Substitutions in a minibinder against a probable inosine/xanthosine triphosphatase

The target is a probable inosine/xanthosine triphosphatase from the TACK group.

Target sequence: MLVVVGTLNPSKIEGVRRAFTRVFGGAEVLGVKVEGLKPQPVGIDEIVEGARKRALYASSRQDADFAVGVEAGIIPVGGHALDVQAAYIVSRMGEESVGFSPGFPLPRRFVEPLYRGVYSELEEVADSYFGTENIGERGGVIRLLSKGRVTREDLSYYATLMALIPFENRELYFKPG

Starting binder sequence: MTDEELVEAIKEAGRKAKSQKDLDRYVDLYSEAKDRGALTRDQVREFLDRFRALARKLERRDGDRDRDRDRRDDR

Backbone model:
């Protein structure tokens, strides 16, 4: 089983690999670069759109059984800003699904500079505040904020695992009628 | 725009696409149709086949783009 993922981010790739291994017993997982996406999606529609585009463009770069896009973004809800990941899956047959990670709240001091355009993406703000480099490839800001209890890989794993549910129940989700 | 008009717009976009911008518009129209449930299984397959063919042709032309920008967007 071959899975192509529309990212070069190792945490996202490994999260996807864990989910496919959990459901199917194993998979070869390859990451590919996808360009031209928004640097910081805000709102459910932008996050899902980014994940879908990543999956679609990945499917063009590699002939695979599944193409997966994972996109992180911010959901403003109830006066809070939640960071979530969406996983979007396209099968070779054109069946499509989406799933989300658990969301976690972001500090206002991280979100306001993103909204004002001072920083282009959350990882820049987090790296500046914590004095780290490339935190998104080293467990993500969630690893630091959760004190090591949850990593970016864990979130990508759960998002992908949720998106795989229809493929475990194909007749229920994909049958005509 | 009706679902039928949207489906026709998708087909037209696929036929006319010549640039990365055109390809992104093609995907955006497809995404709208998916959100509405406006596509048959055959139409989804037609889109995917055509989209993959177009994307492969265009990737060679755009190979001098900044390759590292996307890594910083992946939180």
């Amino acid at each position: 089983m071959l899975v192509v993922v529309g990212t070069l981010n190792p945490s996202k790739i490994e999260g996807v690999r864990r989910a496919f291994t959990r459901v199917f017993g194993g998979a070869e997982v390859l990451g590919v670069k996808v360009e031209g996406l928004k640097p910081q999606p805000v709102g459910i529609d932008e996050i899902v759109e980014g994940a879908r585009k990543r999956a679609l463009y990945a499917s063009s770069r590699q002939d695979a059984d599944f193409a997966v896009g994972v996109e992180a973004g911010i959901i403003p809800v109830g006066g809070h800003a939640l960071d979530v990941q969406a996983a979007y899956i396209v099968s070779r047959m054109g069946e499509e699904s989406v799933g989300f990670s658990p969301g976690f709240p972001l500090p206002r001091r991280f979100v306001e500079p993103l909204y004002r355009g001072v920083y282009s993406e959350l990882e820049e703000v987090a790296d500046s505040y914590f004095g780290t480099e490339n935190i998104g490839e080293r467990g993500g800001v969630i690893r630091l904020l959760s004190k090591g209890r949850v990593t970016r890989e864990d979130l990508s794993y759960y998002a992908t695992l949720m998106a795989l549910i229809p493929f475990e129940n194909r007749e229920l989700y994909f049958k005509p009628g | 725009m009706t679902d039928e008009e949207l489906v026709e717009a998708i087909k037209e976009a696929g036929r006319k696409a010549k640039s990365q911008k055109d390809l992104d518009r093609y995907v955006d129209l497809y995404s709208e149709a998916k959100d509405r449930g406006a596509l048959t299984r055959d139409q989804v397959r037609e889109f995917l086949d055509r989209f993959r063919a177009l994307a492969r042709k265009l990737e060679r032309r755009d190979g001098d783009r900044d390759r590292d920008r996307d890594r910083r967007d992946d939180r």

Every structure and every effect on binding described here is a computed prediction, and none has been measured.

The first mutant is D70Y/R71K, in the binder's charged C-terminal tail. D70 lies against target K33, and R71 only grazes target E123. The mutant scores about level with the parent sequence and is not kept. Y70 rests on target E35 and G36, K71 makes no lasting contact, and the salt bridge from binder R65 to target E35 disappears. The tail seems able to trade one set of surface contacts for another at little cost.

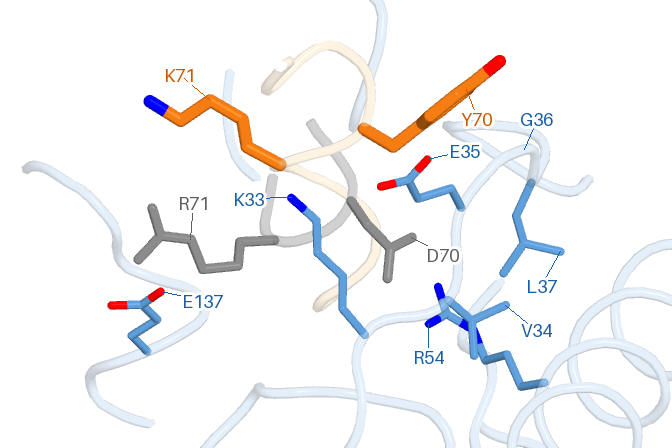
D70Y/R71K near target K33, E35 and G36, with old side chains in gray, new ones in orange and target residues in blue. Only one of the repeated predictions is pictured each time, with dashes for its possible hydrogen bonds; a bond that most other predictions lack is treated as absent in the text.

R41I/L48W changes two residues in the binder's third helix. R41 lies against target P176, and L48 against V90 in a target strand. This mutant scores far below the parent sequence. The model cannot place it on the target with confidence, so there are no new contacts to read. Tryptophan may be too bulky for the space beside V90, but its effect cannot be separated from that of R41I.

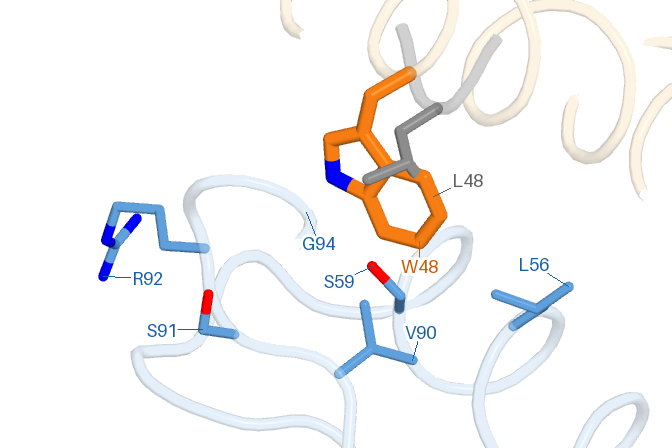
L48W with target L56, S59, V90 and G94.

F51Y adds a hydroxyl to a ring in the third helix that sits against L56 and Y57 of a target helix. The result is a score far below the parent sequence. Y51 keeps both neighbors and forms a hydrogen bond to the backbone of Y57, and binder E59 also bonds to Y57. However, binder Q20 and D24 lose their hydrogen bonds to Y57, and L23 no longer rests against it. The hydroxyl probably disturbs the way the second helix fits around this tyrosine, and the new bonds do not make up for that.

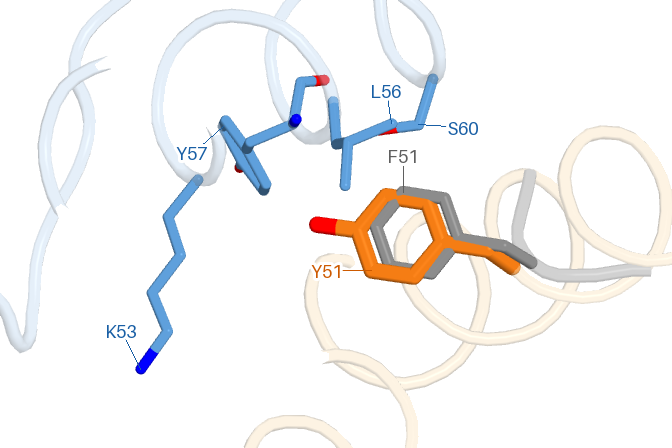
F51Y with target K53, L56, Y57 and S60.

Both substitutions in L23I/D35E lie in the second helix, where L23 contacts target Y57 and D35 forms a salt bridge with target R52. The pair scores below the parent sequence. I23 only skims Y57, and E35 hardly reaches target D45 and R52. Binder V27 now meets Y57 and F51 meets target S60, but the hydrogen bonds from Q20 to Y57 and from S31 to target R52 are lost, as is the packing of K34 on target E96. Both substitutions preserve the chemistry and alter the shape, which suggests that branching or reach matters here, though either could be responsible.

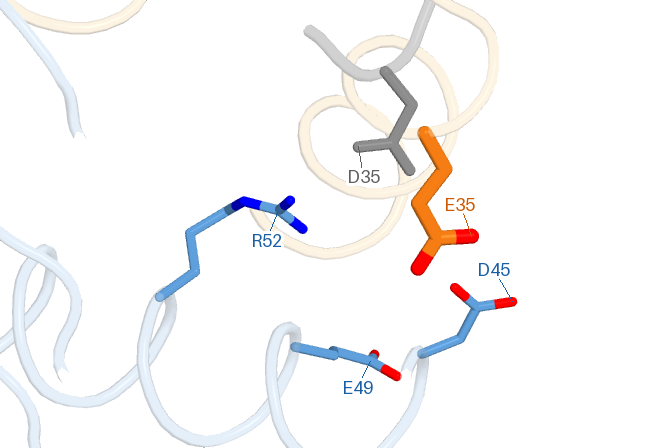
D35E with target D45, E49 and R52.

V7I lengthens a side chain in the first helix that has no regular contact with the target. It scores above the parent sequence and is carried forward. I7 also stays away from the target, while the hydrogen bond from binder Y30 to target E96 and the salt bridge from R65 to target E35 drop out. The contacts do not explain the gain. One possibility is that the extra carbon improves packing within the binder.

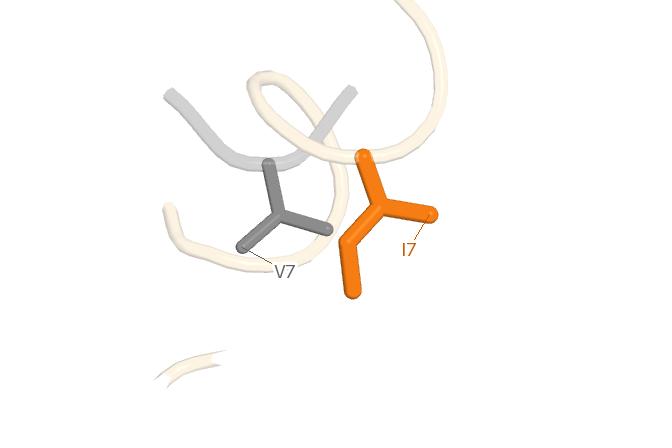
V7I, with no target residue near enough to be drawn.

R75L replaces the binder's terminal residue. In the parent sequence, now carrying I7, R75 makes a backbone hydrogen bond with target K12 and sits near the like charge of target R54. The score is essentially unchanged, and R75 stays. L75 makes only glancing contact with target A72, Q85, L122 and R152. Relief from charge repulsion may offset the lost bond, or the end of the tail may simply contribute little.

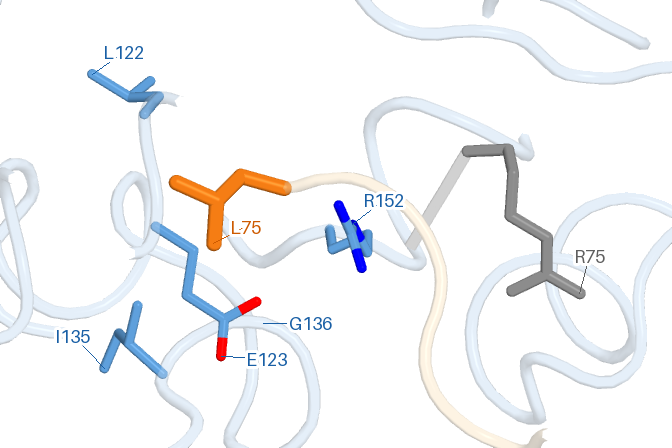
R75L with target L122, E123 and R152, the old binder laid onto the new pose.

R52H/D74W pairs a substitution in the third helix with one in the tail. Binder R52 lies against target S59 and S60 and makes hydrogen bonds to S59 and the backbone of target R92. D74 brushes target N9, K12, E123 and R152. The mutant comes in below the parent sequence. H52 keeps the serine contacts but not the bond to R92, and W74 settles against target L8, N9, P10 and E137, with a backbone hydrogen bond to N9. Binder Y30 and F51 gain some packing, while Q20 loses its bond to target Y57 and R56 its bond to the backbone of target S60. The new tail contacts may be worth less than the hydrogen bonds lost along the helices, although neither substitution is tested alone.

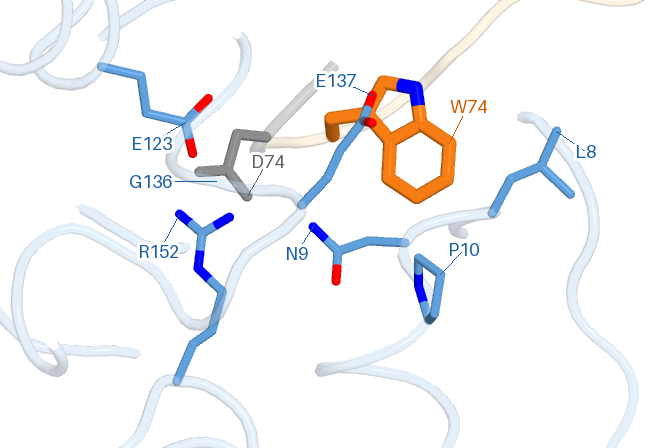
D74W with target L8, N9, P10 and E137.

F51Y comes up again, this time alongside I7, with F51 still resting on target L56 and Y57. It scores far below the parent sequence. Y51 once more bonds to the backbone of Y57, and Q20, L23 and D24 of the binder once more lose their hold on that residue. The binder also shifts on the target, with Y30 bonding to target E96, F47 meeting L56 and L48 meeting V90. The same losses in two backgrounds strengthen the inference that the site accommodates the added hydroxyl poorly.

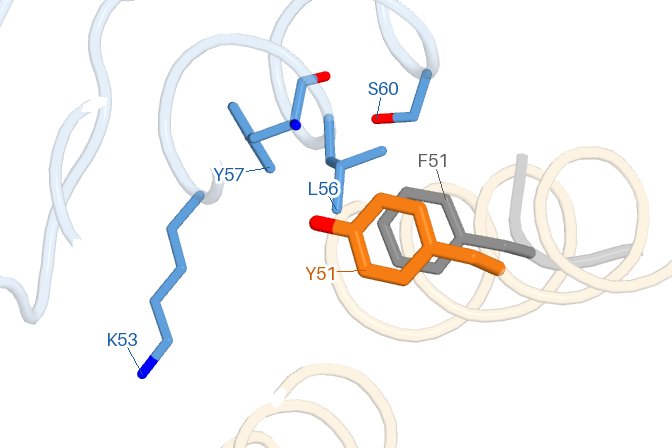
F51Y in the I7 background, with target K53, L56, Y57 and S60.

F51W/R72N puts a larger ring at the same position beside target L56 and Y57, and replaces a tail arginine that only grazes target E121 and E124. Its score falls far below that of the parent sequence, and no reliable binding pose emerges. Given the tyrosine results and the slight contacts of R72, F51W is the likelier cause, though it is not isolated. Tyrosine and tryptophan both add bulk and a polar group, and either feature could spoil a fit that suits phenylalanine.

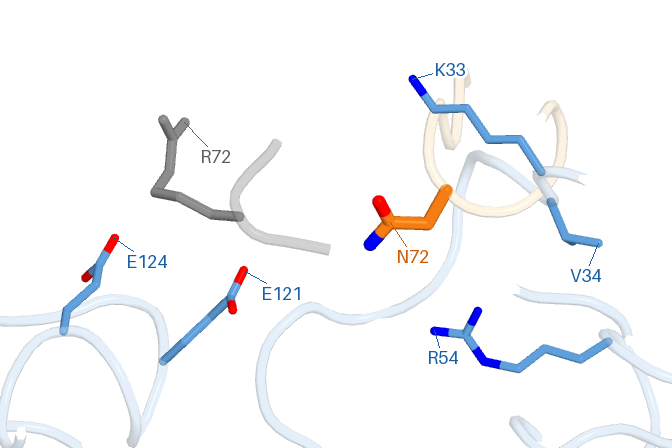
R72N with target E121 and E124, the mutant laid onto the earlier design's pose.

D35A/L48E removes one acidic side chain and introduces another. D35 pairs with target R52, and L48 now sits loosely among target L56, S59, V90, S91, R92 and G94. This combination scores far below the parent sequence and yields no trustworthy pose. Alanine cannot form the salt bridge, and glutamate would bring a charge into partly nonpolar surroundings where it could be costly to bury. Either substitution, or both, could account for the drop.

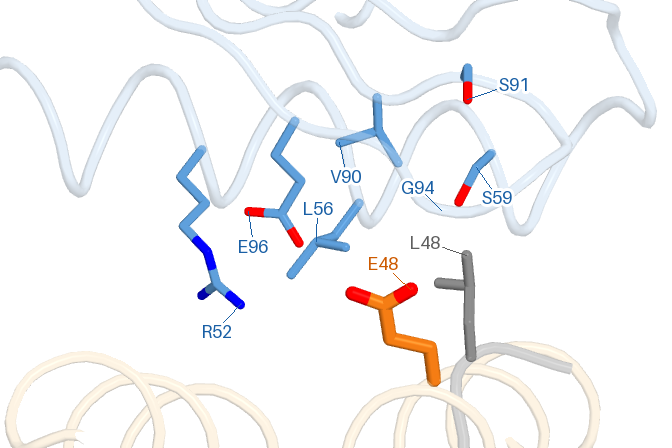
L48E with target L56, S59, V90 and G94.

In K34Q/R41K, the original K34 of the second helix bonds to the backbone of target G94 and lies against target E96, while R41 has faint contact with target K175 and P176. The mutant scores neither clearly above nor below the parent sequence, which is retained. Q34 keeps the bond to G94 but leaves E96, K41 just reaches P176, and binder R75 picks up a contact with target A72. Glutamine can donate a hydrogen bond as lysine does, so a positive charge at position 34 appears dispensable.

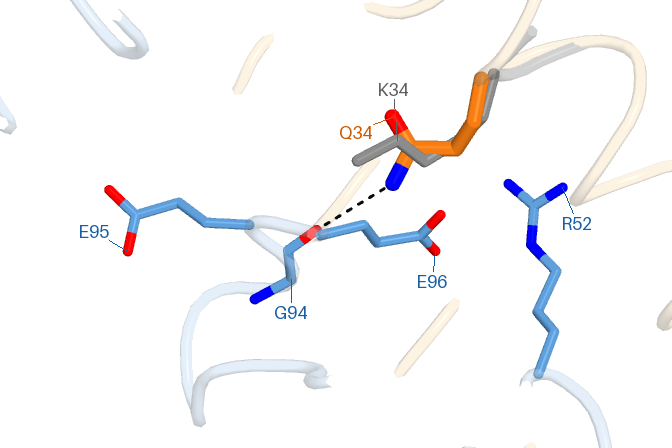
K34Q with target R52, G94, E95 and E96.

A17V/S31M enlarges two small residues. A17, in a binder loop, has no persistent target contact, and S31, in the second helix, touches and hydrogen bonds to target R52. The mutant scores above the parent sequence, and both substitutions are carried forward. V17 remains off the interface, whereas M31 spreads across target R52, K53 and L56. Binder Q20 and D24 lose hydrogen bonds to target Y57. Methionine plausibly gains by covering the leucine and the nonpolar stems of the arginine and lysine, although V17 may contribute from within the binder.

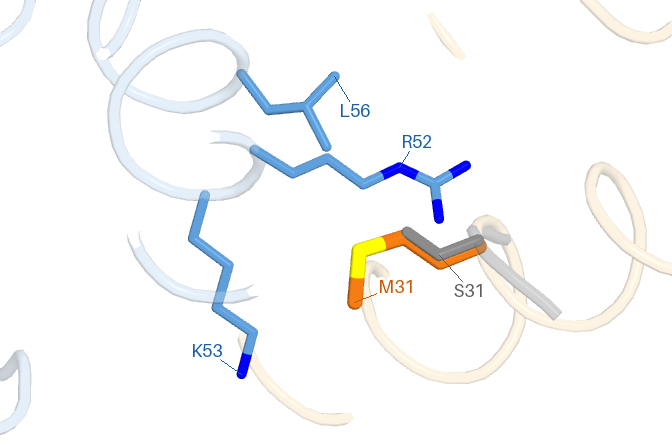
S31M with target R52, K53 and L56.

M31Q exchanges that methionine, with its contacts to target R52, K53 and L56, for a polar side chain of similar length. The score drops far below the parent sequence, so M31 stays. Q31 touches only R52, and a new hydrogen bond from binder D74 to target T7 does not compensate. This single substitution shows that length alone is not enough in the model. The patch seems to favor a nonpolar side chain despite its charged residues.

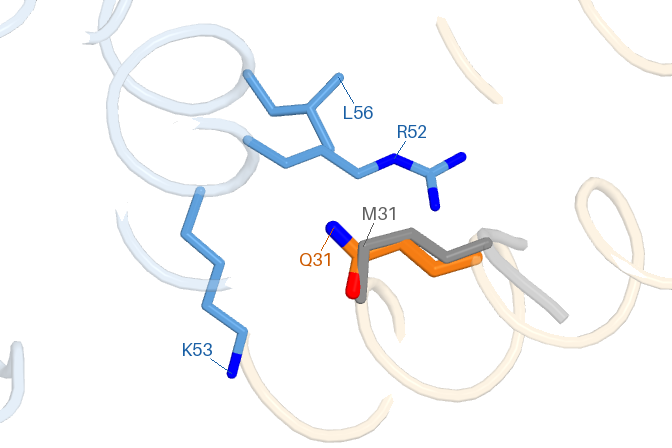
M31Q with target R52, K53 and L56.

V44T places a hydroxyl on a third-helix residue that lies against target G94. Mutant and parent sequence score about the same, and valine is retained. T44 makes the same contact with G94. Threonine has nearly the shape of valine, and shape may matter more than polarity at this spot.

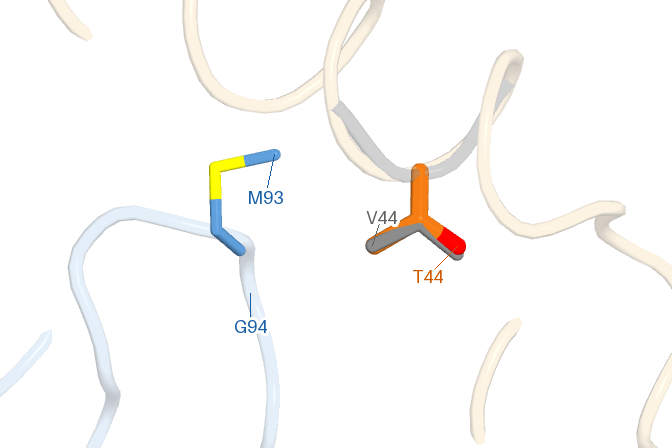
V44T with target M93 and G94.

R41W/F47L changes two third-helix residues, neither of which holds a consistent target contact in the current parent sequence. The mutant scores above the parent sequence, and both substitutions are kept. W41 lies against target E95, while L47 has no stable contact. The broad tryptophan ring may add useful surface along the target strand, and leucine may adjust the binder's own packing, but their shares of the gain are unresolved.

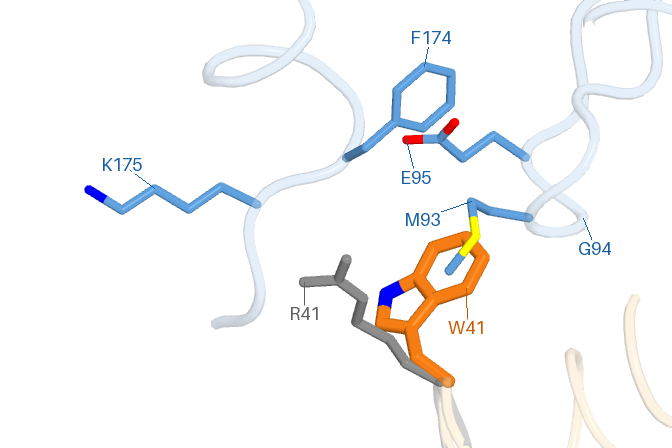
R41W with target M93, G94, E95 and F174.

The best design overall is V7I/A17V/S31M/R41W/F47L. It scores far above the starting binder, and its interface is predicted with confidence.

Final binder sequence: MTDEELIEAIKEAGRKVKSQKDLDRYVDLYMEAKDRGALTWDQVRELLDRFRALARKLERRDGDRDRDRDRRDDR

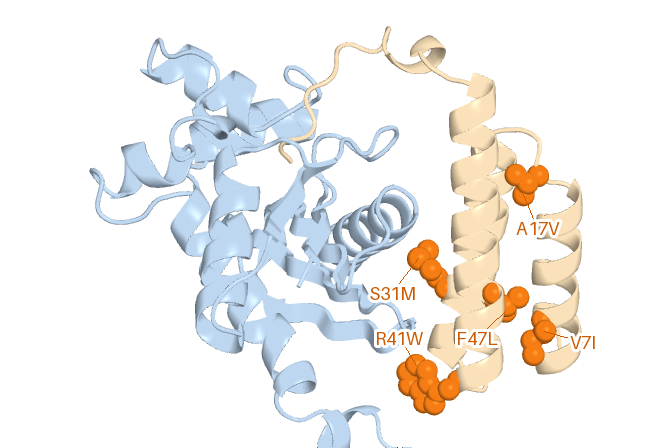
The final complex, with the target in pale blue, the binder in pale orange and the side chains that differ from the start as orange spheres.

For this target, the predictions favor a binder whose second and third helices cover the target helix bearing R52, K53, L56 and Y57. The best-supported choices are phenylalanine at binder position 51, against L56 and Y57, and nonpolar methionine at 31, across R52, K53 and L56. Binder L23 and V27 also pack against Y57, and D24 hydrogen bonds to it. Charged residues surround this center: binder D28 and D35 pair with target K53 and R52, E59 pairs with target R61, and binder R52 and R56 hydrogen bond to the target around S59 and S60.

Along the neighboring target strand, the predictions favor a hydrogen bond donor at binder position 34 and a small branched residue at 44, both facing G94. Tryptophan at 41 fits against target E95, though its benefit is seen only together with L47. I7 and V17 accompany gains without touching the target, so the binder's own packing may matter too. The tail's modelled contacts vary from design to design, and no substitution there brings a gain.

The predictions most clearly disfavor tyrosine at binder position 51 and glutamine at 31. On the weaker evidence of paired substitutions, they also argue against tryptophan at 51, a bulky or charged replacement for L48, and changes to L23, D35 or R52 of the binder. An added hydrogen bond or tail contact is unlikely to improve predicted binding if it disturbs the fit around target L56 and Y57.